Student: A tryptophan sits on a loop at the binding site of our target, a bacterial Cupin 2 conserved barrel domain protein.

The target sequence is: MQSFGKVWLFTVAESSWKSPSGTLVAKLGPLTTQTGVKYEAVYMQSIFSPGMTAPLHTHSGMEAFYTLTGDTCLETSEGVTKARGPGNAVLVQGGLPMLLMATGKEKRRGVVLILHDVAKPPTTLNPEWKPKGLCVP

The starting minibinder, of 80 residues, is: MKYTRNVEIDLEKKTFKVDTIFEPDEPGAGKQTVDFTEVDKDEFPSVVLDFLEALIESSASEEQKEELKKVLEEVKEALK

Predicted complex (target, then binder):
């Protein structure tokens, strides 16, 4: 994937696999997966203006993101994680409802991998979940 | 573990897309990771070759290995 003036390679592999070249910026895992489920990886870039949120959602597999610029606050049912670019990577295991908010004064730019059950959409909206308000603009 | 890696490469646009499909064969093993690798555009041809070779070595399926070897030879020929 080519984004933000760089080429990005995302590799889902056994944890012992080693990237042969390029600059490894994050290794996230271990992944939680289900036997008998076929998973597919989807890649994207995201740009959020300060104060913007994604719709409340879940993934049937996982979401991993690497922040290039700006500040991100992620709230899940398990707590809160803050990430500031460059150099921060986050893994959200499948099934966790999540709120992703751009915080601070800069646009948040990131590269994202979503792993999902091929029989399901990459992203499932979950508006019924109510965050505890741990992320603030 | 079976990985299917569908590869699309455009040497002129410097794009390298690897779509990965996999089927876990053990519940909750937690043995997989995701690597995020940053590549400079000037290094693109050599990184493509290195990644194809590494994917061939790590492939669980002989069928997948043979498909990736054909792609590797096509890329080597295009770079001559």
């Amino acid at each position: 994937m080519q984004s933000f003036g760089k080429v990005w390679l995302f590799t889902v592999a056994e944890s012992s696999w080693k990237s042969p070249s390029g600059t490894l910026v994050a290794k996230l895992g271990p992944l939680t997966t289900q036997t008998g489920v076929k998973y597919e990886a989807v890649y994207m870039q995201s740009i959020f203006s300060p104060g913007m949120t994604a719709p409340l959602h879940t993934h049937s597999g996982m979401e991993a993101f690497y922040t290039l610029t700006g500040d991100t606050c992620l709230e899940t049912s398990e707590g809160v994680t803050k990430a500031r670019g460059p150099g921060n990577a986050v893994l959200v295991q499948g099934g966790l409802p999540m709120l992703l908010m751009a915080t601070g004064k800069e646009k948040r730019r990131g590269v994202v991998l979503i792993l999902h059950d091929v029989a399901k959409p990459p992203t499932t909206l979950n508006p019924e979940w109510k965050p505890k308000g741990l992320c603030v603009p | 573990m079976k990985y299917t890696r569908n590869v699309e490469i455009d040497l002129e646009k410097k794009t390298f897309k690897v779509d990965t499909i996999f089927e876990p064969d053990e519940p909750g093993a937690g043995k997989q990771t995701v690597d995020f690798t940053e590549v400079d555009k000037d290094e693109f041809p050599s990184v493509v070759l290195d990644f194809l070779e590494a994917l061939i070595e790590s492939s669980a399926s002989e069928e997948q290995k043979e498909e990736l070897k054909k792609v590797l030879e096509e890329v080597k020929e295009a770079l001559k």

How are variants judged?

Tutor: Every structure and binding outcome here comes from computed models of the interface, and none is measured. Each variant is compared with the parent sequence, the best design so far. Initially, the binder's third strand pairs with target strands on both sides, while its helix lies against that tryptophan, W17.

Student: Take F22Q with P24S. Binder F22, on strand 2, touches target V12, T33, Y39 and L115; loop residue P24 touches target T33, Q34 and Y39. Is this a predicted upgrade or downgrade?

Tutor: Neither; a sideways move, so the parent sequence stays. Q22 has no lasting contact and S24 only grazes target T35. New contacts elsewhere, including a salt bridge from binder R5 to target E14, may compensate.

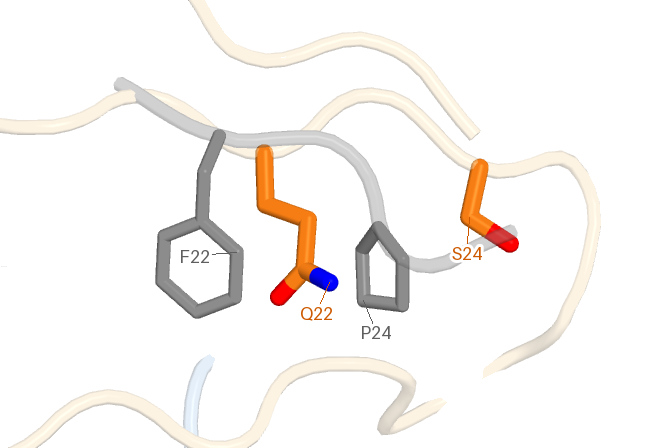
F22Q and P24S, with the old binder overlaid on the new pose: old side chains are gray, new ones orange, and target residues blue, though none is near enough here. These views use one predicted model apiece and draw its polar contacts as dashes; only those that persist from model to model count as bonds in the text.

Student: Next come I21R and V34R. Binder I21, on strand 2, meets target K38 and E40; V34, on strand 3, meets target L31, M62 and L113. Is this variant expected to bind less well?

Tutor: Yes, weaker binding is predicted, and the binder finds no reliable placement. Burying arginine among the hydrophobic neighbors of position 34 is a plausible cause, though neither replacement is tested alone.

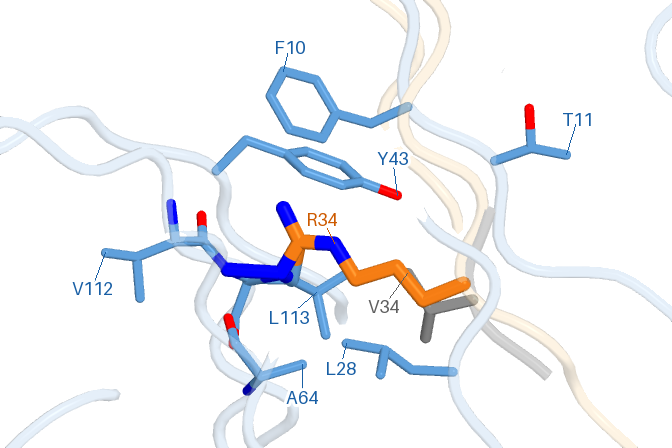
V34R among target F10, L28, Y43, A64 and L113.

Student: Evaluate I21V with F51L. Binder I21 touches target K38 and E40, and helix residue F51 rests against target L9, W17 and P20.

Tutor: It probably underperforms the parent sequence. Both smaller residues keep their partners, while binder F36 loses target V111. They may fill the space less snugly, but the contacts don't show which matters.

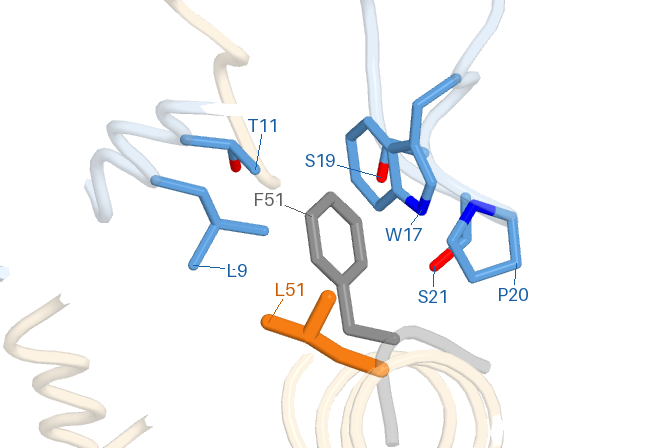
F51L beside target L9, W17 and P20.

Student: Is T33S with D35E, on strand 3, an upgrade or a downgrade? Binder T33 touches target S15, K27 and L28; D35 touches target L24, hydrogen-bonds to S19 and forms a salt bridge with K27.

Tutor: A predicted upgrade, and both carry forward. S33 hydrogen-bonds to target S15. E35 keeps aspartate's partners and also reaches target W17 and the S19 backbone. Its extra length may suit that loop, although the two effects aren't separated.

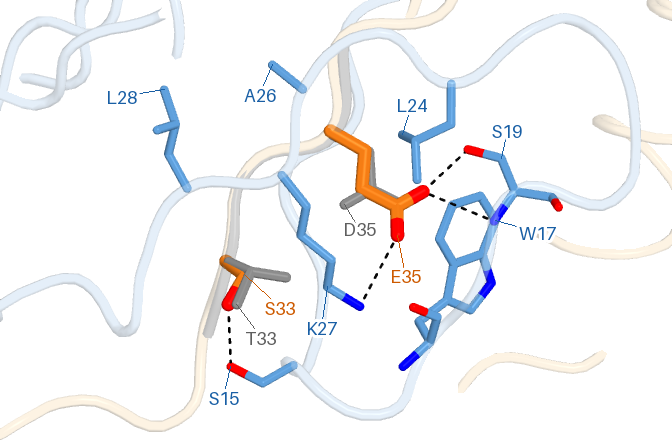
T33S and D35E with target S15, W17, S19 and K27.

Student: Is Y3F with V18Q expected to bind less well? Binder Y3, on strand 1, touches target A13 and hydrogen-bonds to E14; the V18 backbone, on strand 2, bonds to target Y43.

Tutor: No, it is predicted to bind better, and this becomes the parent sequence. F3 gives up its hydrogen bonds but adds target V12, while Q18 adds bonds to target T11 and the F10 backbone. Either could help secure that target strand.

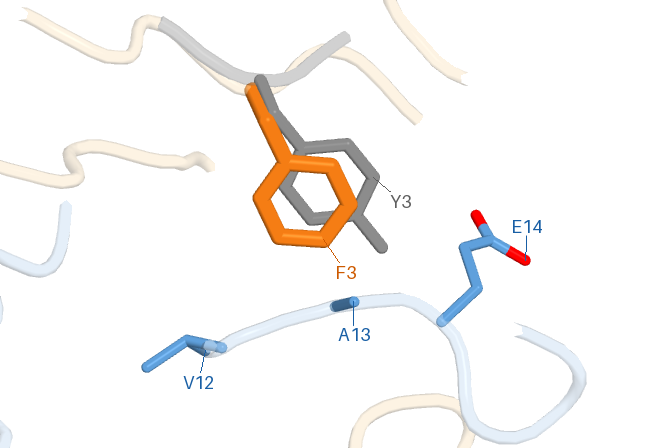
Y3F beside target V12, A13 and E14.

Student: Evaluate V34I with A54S. Binder V34 nestles among target V12, L28, M62 and L113; helix residue A54 touches target P20.

Tutor: It probably matches the parent sequence, which stays. I34 touches target L31 and L113 but loses V12 and M62, while S54 hydrogen-bonds to target W17. A loss and a gain may cancel, or both may be minor.

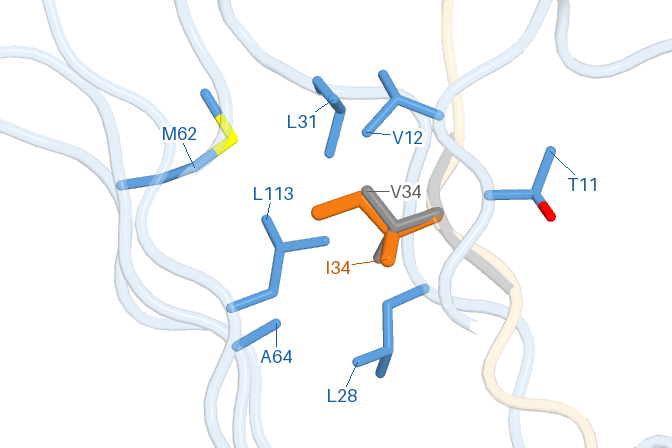
V34I among target V12, L28, L31, M62 and L113.

Student: Is I21T alone an upgrade or a downgrade? The isoleucine lies against target K38 and E40.

Tutor: Neither; the prediction is a sideways move, and it isn't kept. Threonine touches the same charged pair, suggesting that this spot doesn't require isoleucine.

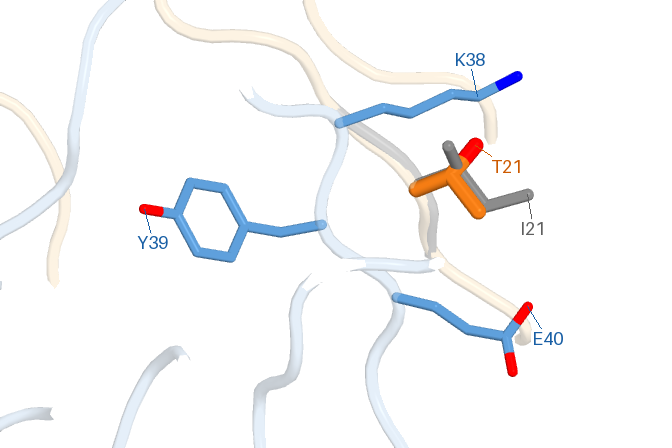
I21T beside target K38, Y39 and E40.

Student: Now A54S comes with A60K. Binder A54 touches target P20, and loop residue A60 has no regular partner. Is this variant predicted to bind less well?

Tutor: No, better binding is expected, and both are kept. S54 again bonds to target W17, and K60 forms a salt bridge with target E14. That charge pairing may be the difference from the earlier serine variant, but V34I is also absent here.

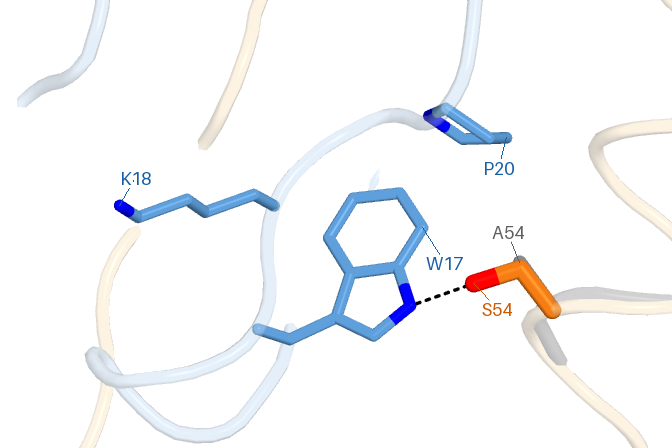
A54S near target W17, K18 and P20.

Student: Evaluate R5E with I21V. Binder R5, on strand 1, hydrogen-bonds to the target V12 backbone; I21 still meets target K38 and E40.

Tutor: It probably underperforms the parent sequence by a wide margin. E5 holds no stable contact, V21 keeps only target K38, and binder F3 loses target V12 and A13. Reversing the charge near target E14 may loosen strand 1, though valine could contribute.

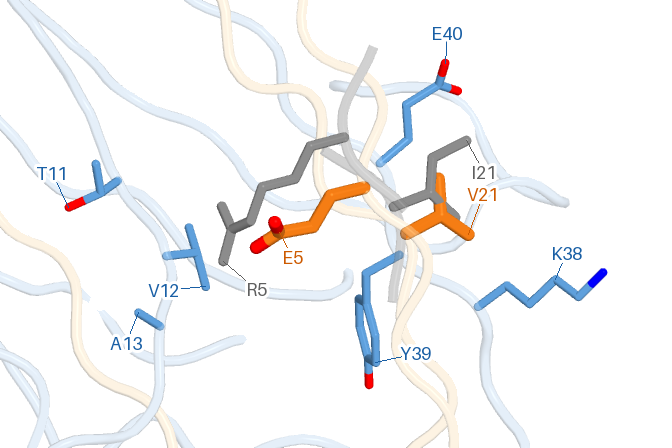
I21V and R5E with target V12, A13, K38 and E40.

Student: Is L55F an upgrade or a downgrade? This helix leucine touches target W17.

Tutor: Neither, in the predictions, so leucine stays. Phenylalanine keeps target W17 and adds T11, so the larger ring seems to be tolerated without clear benefit.

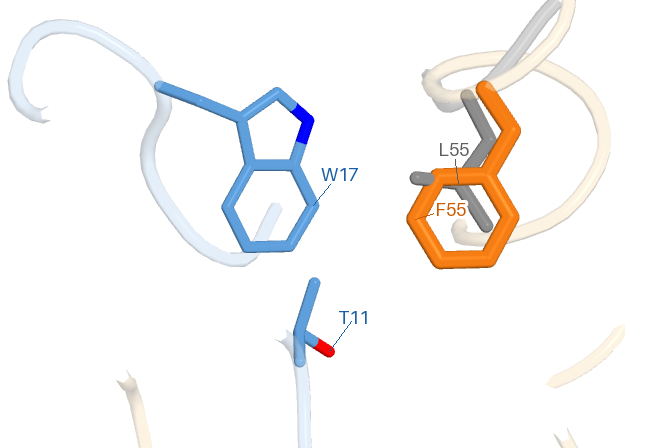
L55F beside target T11 and W17.

Student: Is Q18A with P27K expected to bind less well? Binder Q18 hydrogen-bonds to target F10, T11 and Y43; loop residue P27 just brushes target T35.

Tutor: Yes, weaker binding is predicted. A18 retains only its backbone bond to target Y43, and the new lysine finds no steady partner. Losing glutamine's side-chain bonds is a likely cause, although removing proline may also relax the loop.

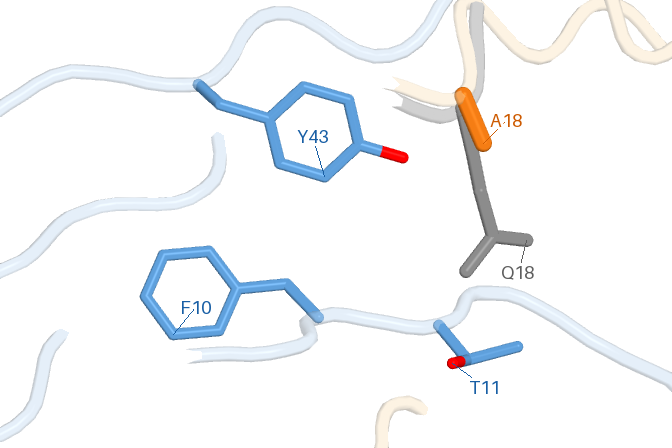
Q18A near target F10, T11 and Y43.

Student: Evaluate F22P with S33V. Binder F22 touches target V12, T33 and L115 and pairs backbones with Y39; S33 touches target K27 and hydrogen-bonds to S15.

Tutor: It probably outperforms the parent sequence, and takes its place. P22 has no persistent contact; V33 loses the side-chain hydrogen bond but adds target L28 and G29. Proline lacks the backbone NH used in strand pairing, so strand 2 may settle differently. The local contacts alone don't explain the gain.

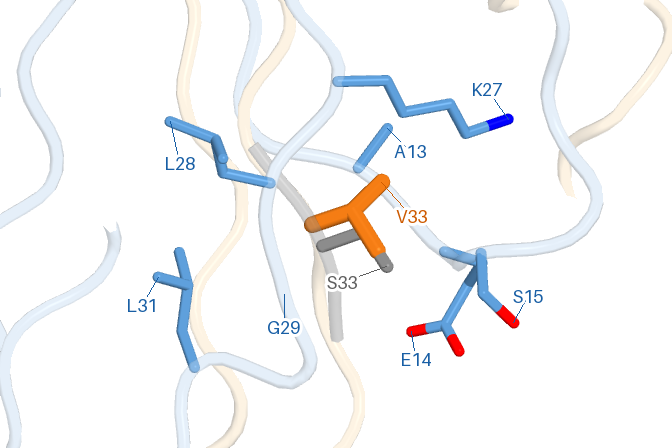
S33V among target S15, K27, L28 and G29.

Student: Is I21T with E35V an upgrade or a downgrade? Binder I21 now meets target Y39 and E40; E35 engages target W17, S19, L24 and K27.

Tutor: A large predicted downgrade. T21 touches only target K38, and V35 loses the bonds to target S19 and the K27 salt bridge. I21T was neutral in an earlier parent sequence, so the missing carboxylate is the likelier cause.

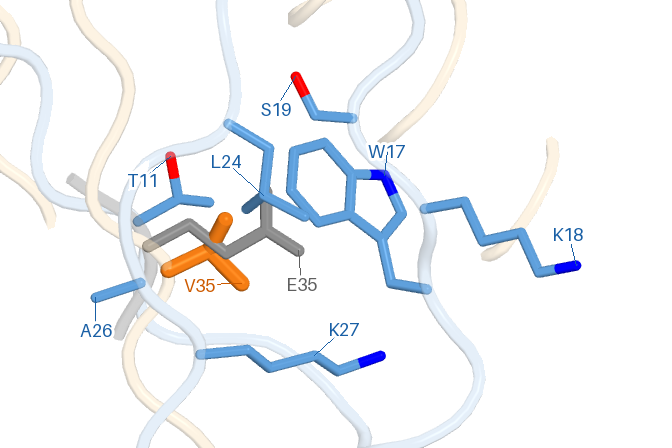
E35V among target W17, S19, L24 and K27.

Student: Is the variant with V33S alone predicted to bind less well? The valine contacts target S15, K27, L28 and G29.

Tutor: No, better binding is expected, and serine is kept. It restores the hydrogen bond to target S15, and the binder K31 backbone bonds there too. A small hydroxyl seems to suit this spot better than extra bulk, which implies that F22P drove the earlier gain.

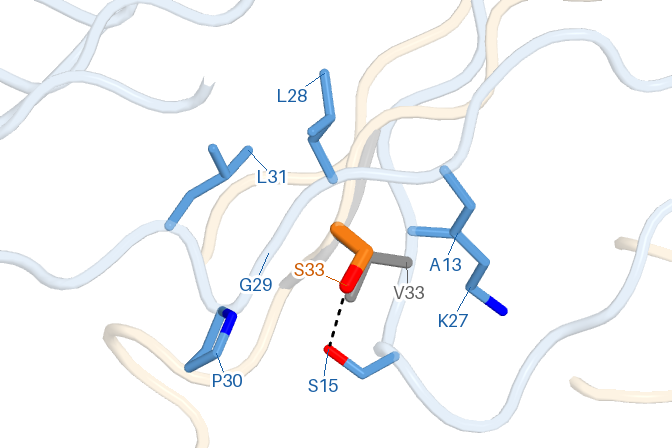
V33S among target A13, S15, K27 and L28.

Student: Evaluate E23Q with F44M. Binder loop residue E23 forms a salt bridge with target K38, and helix residue F44 covers target V7 and L9.

Tutor: It probably falls far below the parent sequence. Q23 touches target K38 without the charge pairing, and M44 reaches only target V7. Lost attraction, reduced hydrophobic cover or both could be responsible.

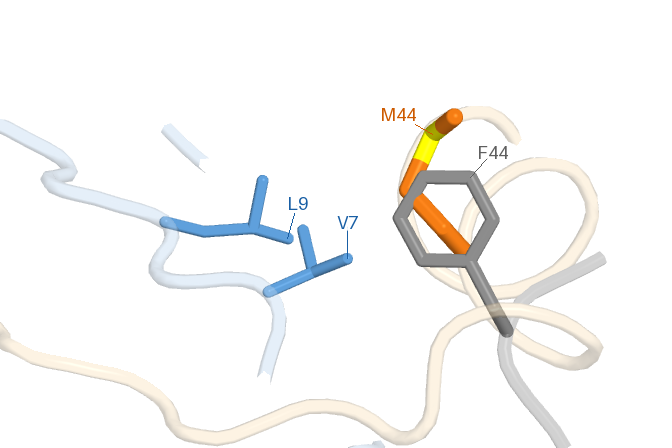
F44M beside target V7 and L9.

Student: Is E35Y an upgrade or a downgrade? The glutamate touches target W17 and L24, bonds to S19 and pairs with K27.

Tutor: A predicted downgrade. Tyrosine adds contact with target T11 and A13 and bonds to the backbone of E14, S15 and W17, yet loses the S19 bonds and the salt bridge. As with valine, the site appears to prefer an acid.

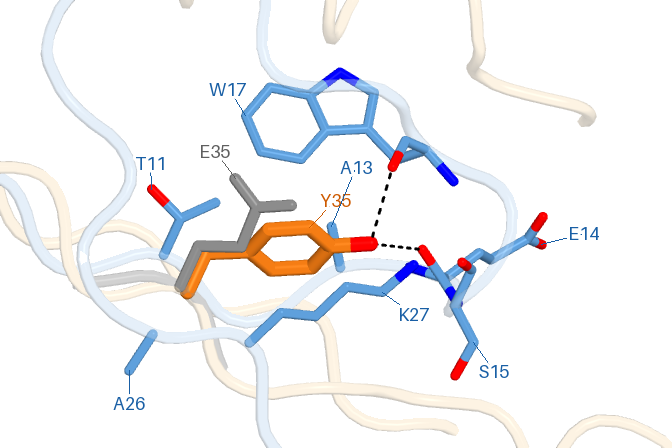
E35Y among target T11, E14, S15, W17 and K27.

Student: Is Q32L with L55V expected to bind less well? Binder Q32, on strand 3, lies against target V12 and A13; L55 meets target T11 and W17.

Tutor: Yes, much weaker binding is predicted. L32 shifts to target A13, E14 and L31, while V55 hardly reaches target W17. Binder E23 also loses its salt bridge. Valine may be too short here, but its effect isn't isolated.

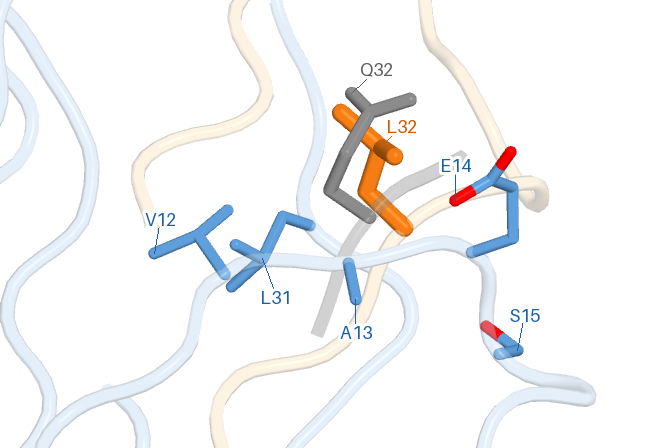
Q32L near target V12, A13, E14 and L31.

Student: Evaluate K14M with K17M, on strand 2. Binder K14 touches target V7, and K17 touches target Y43.

Tutor: It probably underperforms the parent sequence. M14 adds target M1 and Q2, and M17 adds target F10 and A41, but binder D19 loses target A41 and its bond to Y43. The methionines may disturb their neighbors, though the contacts give no clear explanation.

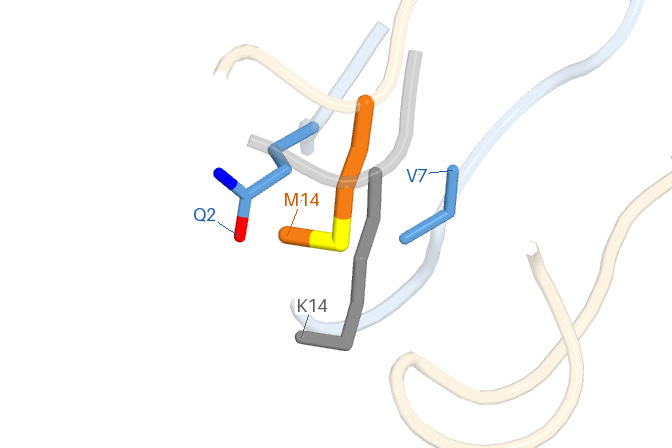
K14M beside target Q2 and V7.

Student: Which design is best overall?

Tutor: The V33S variant, predicted to bind far better than the starting design. Relative to that start, it carries Y3F, V18Q, F22P, T33S, D35E, A54S and A60K.

Its sequence is: MKFTRNVEIDLEKKTFKQDTIPEPDEPGAGKQSVEFTEVDKDEFPSVVLDFLESLIESSKSEEQKEELKKVLEEVKEALK

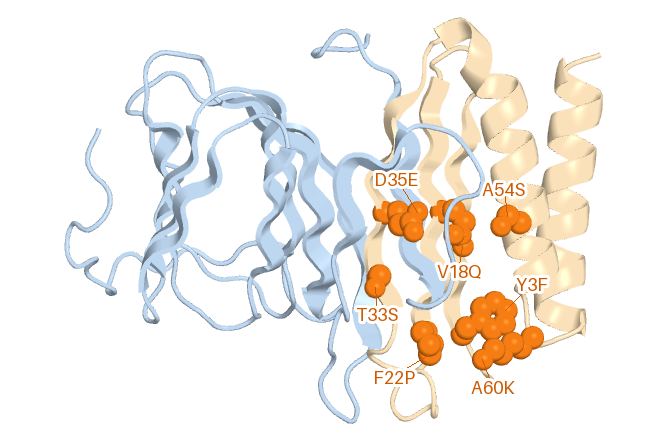
The final complex, with the target pale blue, the binder pale orange and side chains that differ from the start as orange spheres.

Student: What does this target want from a binder?

Tutor: The predictions favor a strand, binder residues 32 to 39, paired with target backbone on both sides. Binder V34 and F36 face a hydrophobic patch around target L28 and L113, although F36 is never varied. The best-supported preferences on this strand are serine at 33, bonding to target S15, and glutamate at 35, joining target S19 and K27. Proline at 22 is favored too, perhaps indirectly, since strand 2 ends up paired with target F10 and V12.

With less certainty, because they come from paired replacements, the predictions favor glutamine at 18, an acid at 23 facing target K38, and lysine at 60 facing target E14. They also favor large hydrophobic residues at 44, 51 and 55, covering target V7, L9 and W17, with serine at 54 alongside. They argue against losing the acid at 35 and, more tentatively, against arginine at 34, an acid at 5, or smaller hydrophobic residues along the helix.